User: A methionine sits among helical leucines and a valine at this site on the DUF86 domain-containing protein from Schaalia cardiffensis. How does an antibody Fv fit there?

Target: MTRESVSVEELIAALNELKAQVEWIVERGHGAFVASTSEAGVLQLAASHAVIRLQAIIEDFPEGFTQNNSDLPFPLVRGMRNRMAHGYHEIDPQILWRTAERDLPDLIESLLHHLDSSQ

Starting Fv: VH: DVQLVESGGGLVQPGGSRKLSCAASGFTFSNYHMHWVRQAPEMGLEWVAYIKAYSGKTYYGDTVKGRFTISRDNPKNTLFLQMTSLRSEDTAMYYCARGGRYMLINYGAFDYWGQGTSVTVSS VL: NIMLTQSPSSLAVSAGERVTMSCKSTQSLLRLLGQKNLLAWYQQKPGQSPKLLIYWASTRYSGVPDRFTGSGSGTDFTLTINSVQPEDLAVYYCHQNFGLSTFGGGTKLEIK

In silico complex, binder last:
């Protein structure tokens, strides 16, 4: 079922909300994220879901956006989401930490810039 | 052709300051993360700092944090390293290196390096 | 910081011999986005700047001869020179950019 198009303003808001959530996870610190604790388990689940949310937001982008921004790594983001969707095969917490700490913020910032530049 | 040319090295007394420059040409400078790497005489490579292409965020190695400041002037295709509170262990050849391009899956590697500029900290 | 340990620190071989050197990381270098190990190898000849040989652990940079082969994944990486040439006299460094960049201590290759 194709839903109605999402406005650029709504996409920017969703990306900023996701960015804030990822920043909150990272602010808990590397040690809290990789520990053998229930808190670490929750942080890791949240980081994995952030990847899923990012892909869902990208899927709401205007049809021409991906054609006009083909240098963005959309296939690799989808590949990363697919790994998260099979999350019962645990991902090394160190790898997931770098995804949340560096890759997700970089991707979100790039998408925000391109949405702003498309005006 | 990609070129990186460092300048601004020389002899400095301990506690002194020095600003290094790296002039870039042959590529869209503003799209690349840029790094400084140093090498003390007869020693290995030590990463010093980098500055992100897009956000301009800066990151530093533990040995220079609080004393060195990396910056860039994108209109002038120039990378800088402001060094302060210099110590004898800062004596090294300083290289400018091109990192990855933002928005692409980069190599995670430094594909172009300058020839370096020498800084000697000696009384 | 992620530490890289290179071994041996130096070696000397005759031209034509196979050389293998090791780089070990204190943690995995696998980047989930793109699923590449962010490990590179550089060659630094005497008096020169470093030059990129291998990126993503095993991909040769443009113009690098086929005798240079990178291998390994996760924490353990190897650079192999299949048939060493006199011009391969250099120090070889591994480098990670999975976290903030660090370099190994280097492996000095001498040709007898």
């Amino acid at each position: 079922m194709t839903r109605e198009s999402v406005s650029v303003e709504e996409l920017i808001a969703a990306l900023n909300e996701l960015k804030a959530q990822v920043e909150w996870i990272v602010e808990r610190g590397h040690g809290a994220f990789v520990a053998s604790t229930s808190e670490a388990g929750v942080l890791q689940l949240a980081a994995s879901h952030a990847v899923i949310r990012l892909q869902a937001i990208i899927e709401d982008f205007p049809e021409g956006f991906t054609q006009n921004n083909s240098d963005l790594p959309f296939p690799l983001v989808r590949g990363m989401r697919n790994r998260m969707a099979h999350g019962y095969h645990e991902i090394d917490p160190q790898i997931l930490w770098r995804t949340a700490e560096r890759d997700l913020p970089d991707l979100i910032e790039s998408l925000l810039h391109h949405l702003d530049s498309s005006q | 052709d990609v070129q990186l040319v460092e300048s601004g090295g020389g002899l400095v007394q301990p506690g002194g300051s020095r600003k290094l420059s790296c002039a870039a040409s042959g590529f869209t400078f503003s799209n690349y993360h840029m790094h400084w790497v140093r090498q003390a005489p007869e020693m290995g490579l030590e990463w010093v700092a980098y500055i992100k292409a897009y956000s301009g965020k800066t990151y530093y190695g533990d040995t220079v944090k609080g004393r060195f400041t990396i910056s860039r002037d994108n209109p002038k295709n120039t990378l800088f390293l402001q060094m302060t509170s210099l110590r004898s262990e800062d004596t090294a050849m300083y290289y400018c290196a091109r990192g990855g391009r933002y928005m692409l899956i980069n190599y995670g590697a430094f594909d172009y390096w300058g020839q370096g500029t020498s800084v000697t900290v000696s009384s | 910081n992620i530490m890289l340990t290179q071994s041996p620190s130096s070696l000397a071989v005759s031209a034509g011999e196979r050389v293998t050197m090791s780089c070990k990381s204190t943690q995995s270098l696998l980047r989930l986005l793109g699923q590449k190990n962010l490990l590179a190898w550089y060659q630094q000849k005497p008096g020169q700047s470093p030059k990129l040989l291998i990126y993503w652990a095993s991909t040769r940079y443009s113009g690098v001869p086929d005798r240079f082969t990178g291998s390994g994944s996760g924490t353990d990486f190897t650079l192999t020179i299949n048939s060493v040439q006199p011009e391969d006299l250099a120090v070889y460094y591994c480098h990670q950019n999975f976290g903030l960049s660090t370099f190994g201590g280097g492996t000095k290759l001498e040709i007898k």

Expert: That methionine, M80, forms a nonpolar patch with L76, V77 and L107, bordered by charged residues. Binder positions carry H: or L: for the heavy or light chain, target positions have no prefix, and numbering is sequential along each chain. Every structure and binding verdict here is a model's prediction, not a measurement. Each variant is compared with the template, the best design so far.

User: Is combining H:Y54D, H:I105V and L:R31K favourable for binding?

Expert: No, it is predicted to be strongly unfavourable. In the template, H:Y54 rests on H113, H:I105 on P73 and L76, and L:R31 forms a salt bridge with D103. The variant has no reliable pose, so the responsible mutation is unclear.

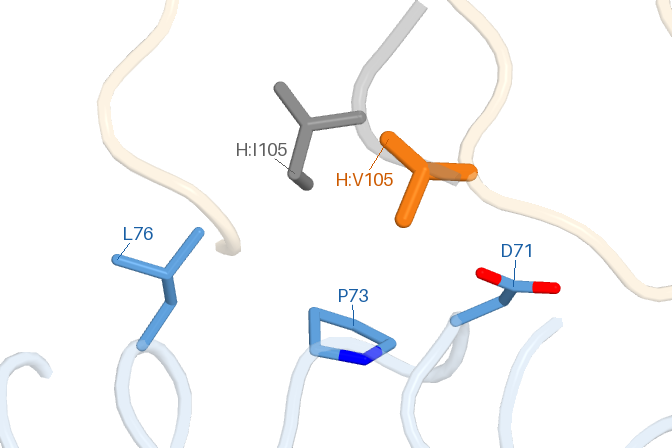
H:I105V near D71, P73 and L76, with the old side chain gray, the new one orange and target residues blue. In every panel, a dashed line is a polar contact in that particular model; the text follows the consensus of the predictions, so the two can differ.

User: Label H:M103I as gain, loss or neutral.

Expert: A predicted gain, and it becomes the template. This CDR-H3 side chain moves from D71, L72 and H114 to P73 and L107, a more nonpolar setting that plausibly suits isoleucine. H:K52 also gains a salt bridge with E109, and H:Y102 reaches L72.

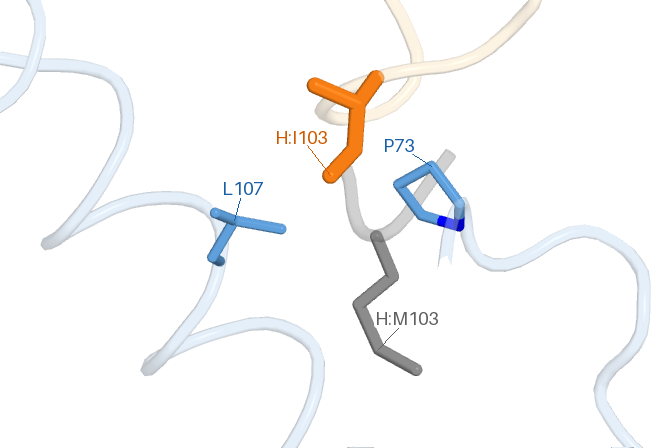
H:M103I beside P73 and L107, with the old binder overlaid on the new pose.

User: Does the variant with H:S55N and L:L33V bind more tightly than the template?

Expert: No, predicted binding is far weaker. H:S55 hydrogen-bonds to E109, while L:L33, in CDR-L1, lies against L76, V77, M80 and L107. No dependable pose emerges. Valine may be too short for that patch, but the serine replacement could also matter.

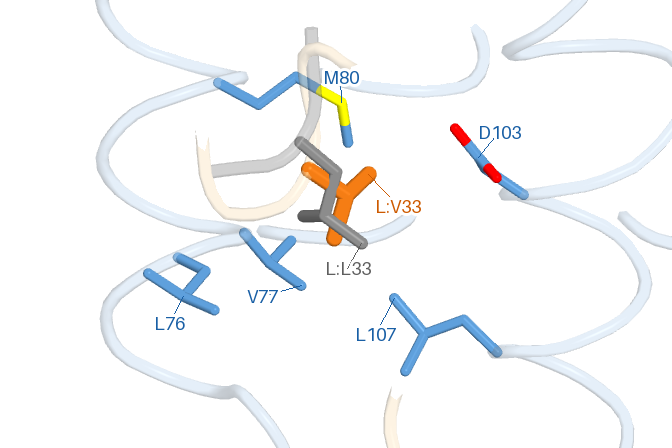
L:L33V near L76, V77, M80, D103 and L107.

User: Are H:Y102K, L:L33P and L:Q35G favourable together?

Expert: No, the prediction is heavily unfavourable. H:Y102 hydrogen-bonds to D71 and touches L72 and S110, L:L33 fills the nonpolar patch, and L:Q35 grazes R83. The ring and the leucine disappear together, and the model cannot place the variant with confidence.

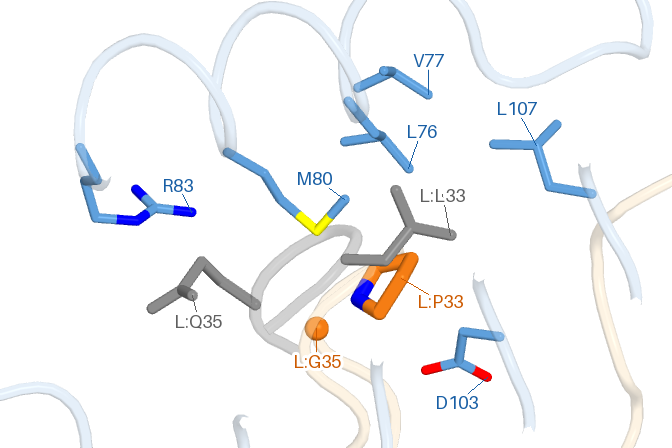
L:L33P and L:Q35G near L76, V77, M80 and R83.

User: How would you label L:L33P alone?

Expert: A large predicted loss. The leucine's fit against L76, V77, M80 and L107 gives way to an uncertain pose. Proline has less reach and constrains the backbone, and either could spoil the fit.

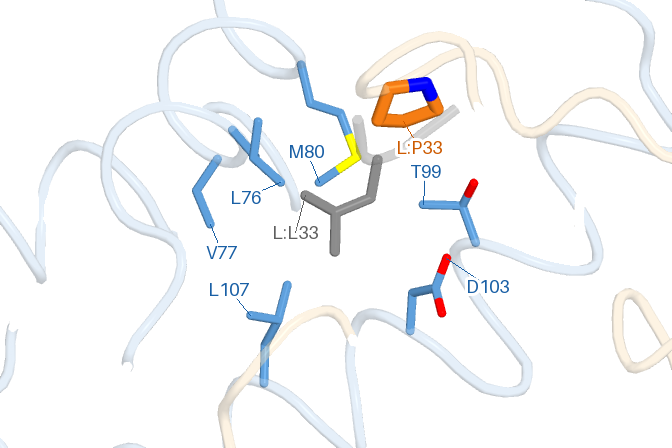
L:L33P overlaid on the template's pose, near L76, V77, M80 and L107.

User: Does H:Y54N tighten binding?

Expert: No, predicted binding is essentially unchanged, so the tyrosine stays. Its CDR-H2 contacts with E109, S110 and H113 are exchanged for a hydrogen bond to E109. Elsewhere, H:K52 loses its E109 salt bridge while L:F98 gains a backbone hydrogen bond to R98. Such trades may roughly cancel.

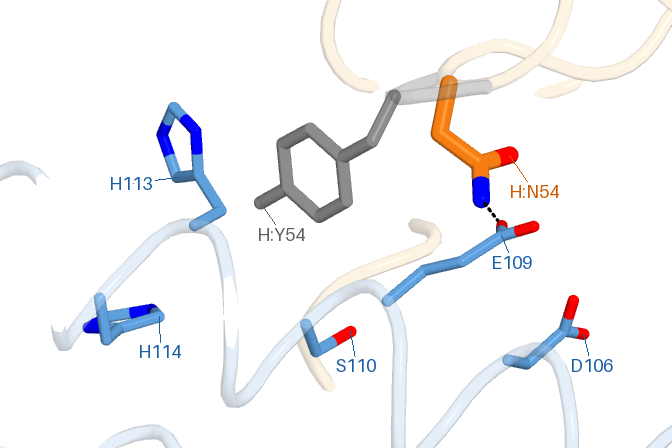
H:Y54N near E109, S110 and H113.

User: Is L:L30M with L:F98D a favourable change?

Expert: Yes, it is predicted to be favourable, and both enter the template. L:M30 touches I95 as the leucine does. L:D98, in CDR-L3, gives up the ring's contact with R98 but keeps the backbone hydrogen bond to R102. L:S28 gains a backbone bond to R98, while L:N97 loses its own to R102. An acid may suit these arginines, though no salt bridge appears and neither mutation is isolated.

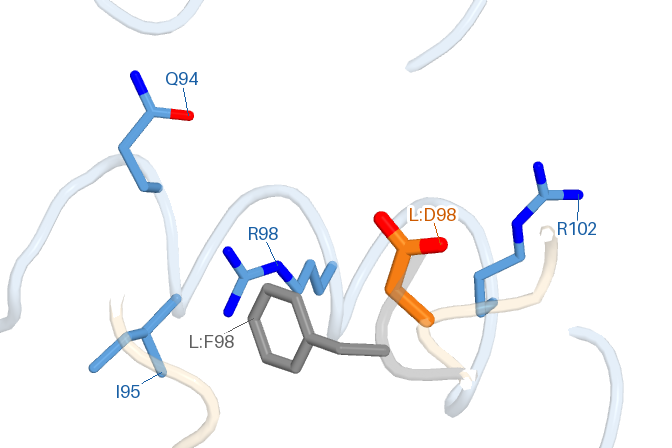
L:F98D near Q94, I95, R98 and R102.

User: Gain, loss or neutral for H:Y54H, H:I103D and L:L29Y?

Expert: A large computed loss, with no trustworthy pose. In this template, H:Y54 lies on S110 and H113, while H:I103 only brushes L76 and L:L29 only brushes R98. Aspartate may be unwelcome near nonpolar residues and the acidic D71, but the contacts do not settle the cause.

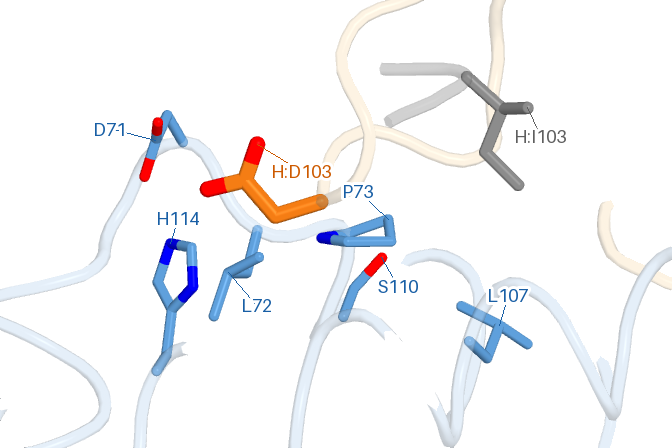
H:I103D overlaid on the template's pose, near D71, L72, P73 and L107.

User: Do L:L33P and L:D98F give tighter binding?

Expert: No, modelled binding is much weaker. Neither the leucine's packing nor the backbone bond from L:D98 to R102 can be traced into a credible pose. Proline is damaging by itself in the earlier template, so this says little about phenylalanine.

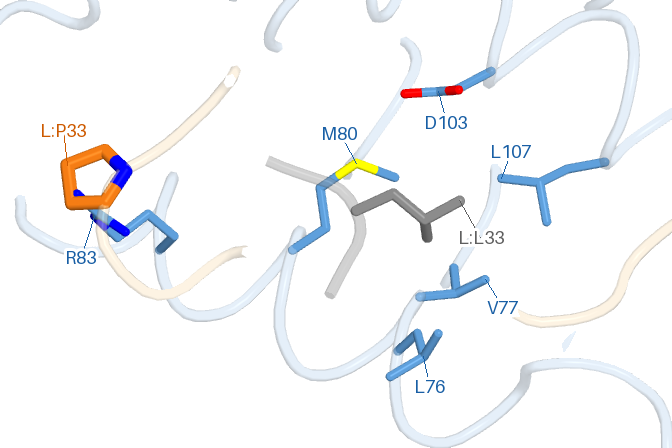
L:L33P overlaid on the template's pose, near L76, V77, M80 and R83.

User: Is L:L33P favourable on its own in this template?

Expert: No, it is predicted to be very unfavourable. The leucine touches L76, V77, M80, D103 and L107, and its replacement leaves the pose unresolved. Keeping L:D98 does not rescue it.

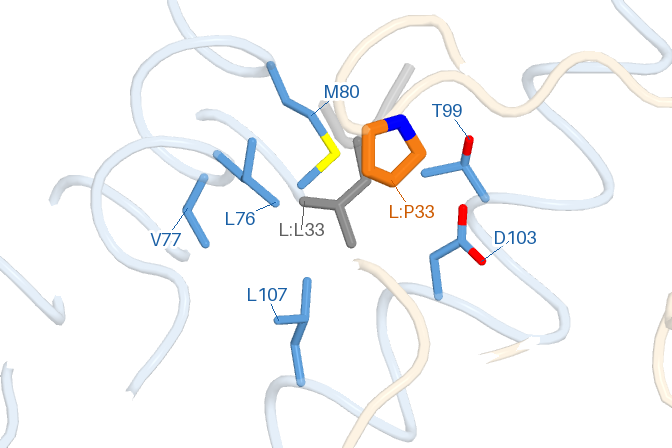
L:L33P near L76, V77, M80, D103 and L107.

User: What label does L:L33Y get?

Expert: Loss, by a wide predicted margin. Tyrosine keeps the contacts with L76, M80, D103 and L107, but trades V77 for P73. Touching similar residues is apparently not enough: a flat ring with a hydroxyl probably fits this patch worse than a branched aliphatic chain.

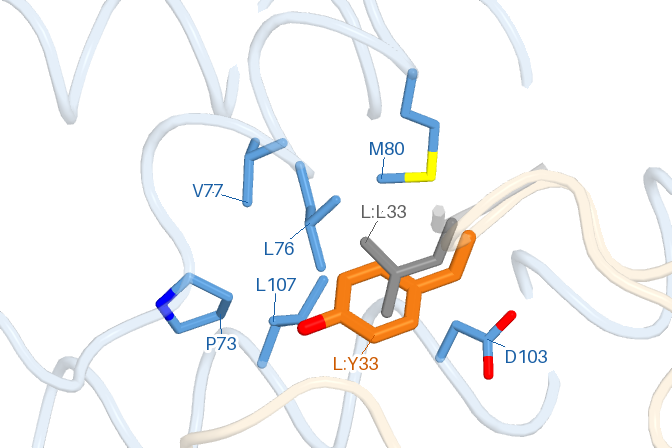
L:L33Y among P73, L76, V77, M80, D103 and L107.

User: Does the variant with L:L33Q and L:D98P bind more tightly?

Expert: No, it is expected to bind far more weakly, and its placement is uncertain. Glutamine offers a polar amide where leucine meets the nonpolar patch, and proline restricts a backbone that bonds to R102. Either could contribute.

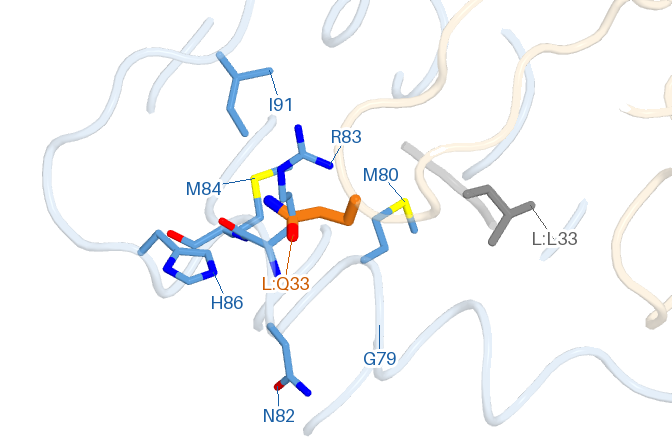
L:L33Q overlaid on the template's pose, with M80, R83, M84 and H86 drawn.

User: Are L:R31W, L:N97D and L:D98F favourable as a set?

Expert: Yes, the prediction is favourable, and all are carried forward. L:W31 replaces the salt bridge to D103 with a hydrogen bond. Where L:N97 has no stable contact, L:D97 forms a salt bridge with R102 and backbone hydrogen bonds to R98 and R102. The restored L:F98 lies against Q94, I95 and R98, and its backbone bond moves from R102 to R98. H:Y102, H:Y107 and L:Q35 also gain contacts. The loop may benefit from having both an acid and a ring, though no single mutation can be credited.

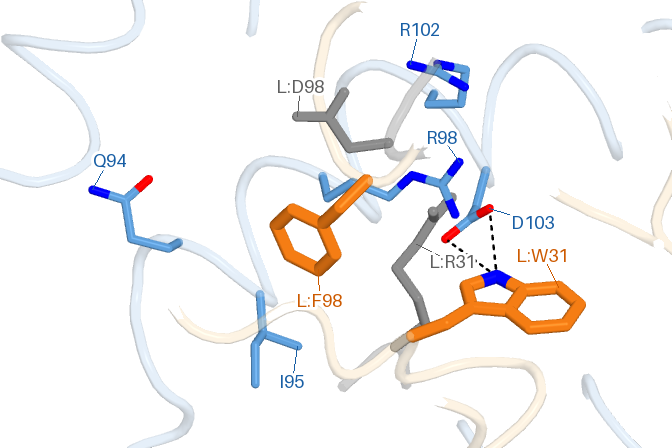
L:D98F and L:R31W near Q94, I95, R98, R102 and D103.

User: Label L:L33P with L:G99S.

Expert: A large predicted loss. Proline touches M80 and D103 but lets go of L76, V77 and L107. L:S99 keeps glycine's backbone bond to R102, so the proline is the likelier cause.

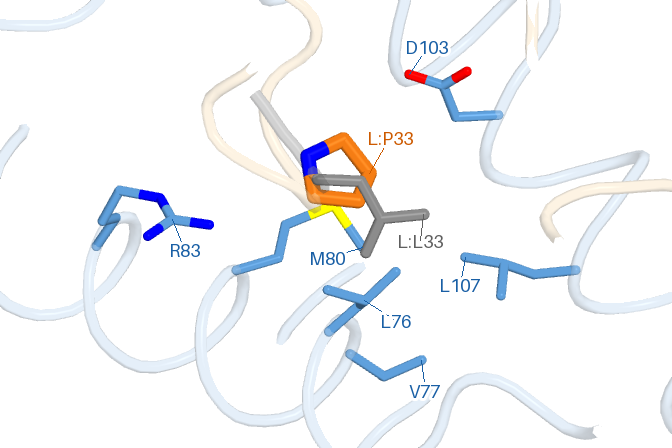
L:L33P near L76, V77, M80, R83, D103 and L107.

User: With L:G99 left in place, does L:L33P bind more tightly than the template?

Expert: No, computed binding is much weaker. Proline touches L76, M80 and D103 but misses V77 and L107, and a new contact between L:L32 and R83 does not compensate. It seems unable to span the patch.

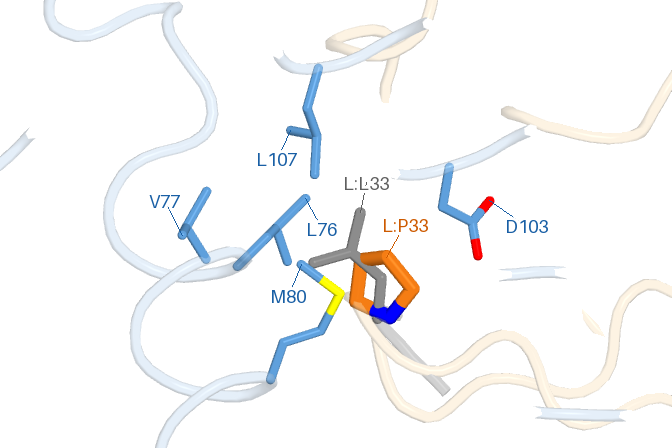
L:L33P near L76, V77, M80, D103 and L107.

User: Which design is best overall?

Expert: The one carrying H:M103I, L:L30M, L:R31W and L:N97D, with L:F98 back as it starts. Its modelled interface is confident, and it is predicted to bind far better than the starting Fv.

Final Fv: VH: DVQLVESGGGLVQPGGSRKLSCAASGFTFSNYHMHWVRQAPEMGLEWVAYIKAYSGKTYYGDTVKGRFTISRDNPKNTLFLQMTSLRSEDTAMYYCARGGRYILINYGAFDYWGQGTSVTVSS VL: NIMLTQSPSSLAVSAGERVTMSCKSTQSLMWLLGQKNLLAWYQQKPGQSPKLLIYWASTRYSGVPDRFTGSGSGTDFTLTINSVQPEDLAVYYCHQDFGLSTFGGGTKLEIK

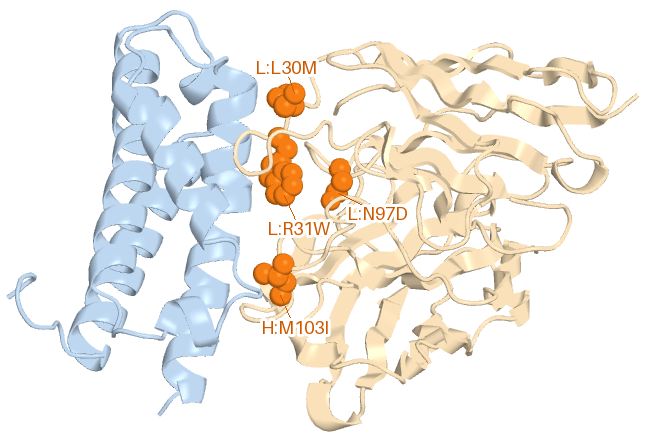
The final complex, with the target pale blue, the binder pale orange and side chains that differ from the start as orange spheres.

User: What does this target want from a binder?

Expert: Above all, the predictions favor leucine at L:L33, against L76, V77, M80 and L107. Proline and tyrosine each do badly there, as do combinations containing valine or glutamine. Nearby, nonpolar L:M30 and L:L32 cover I95 and M80.

Around that core, they favor a combination: an acid at L:D97 for R102, a ring at L:F98 for Q94, I95 and R98, and a hydrogen-bonding partner at L:W31 for D103.

On the heavy chain, they prefer isoleucine to methionine at H:I103, which ends up against D71 and L72. The best design also keeps the positive H:K52 by D106 and E109, and the aromatic H:Y102 on P73, D106 and L107, though neither is tested alone. H:Y54 tolerates asparagine. The main thing to avoid is changing the shape or polarity of the leucine facing M80.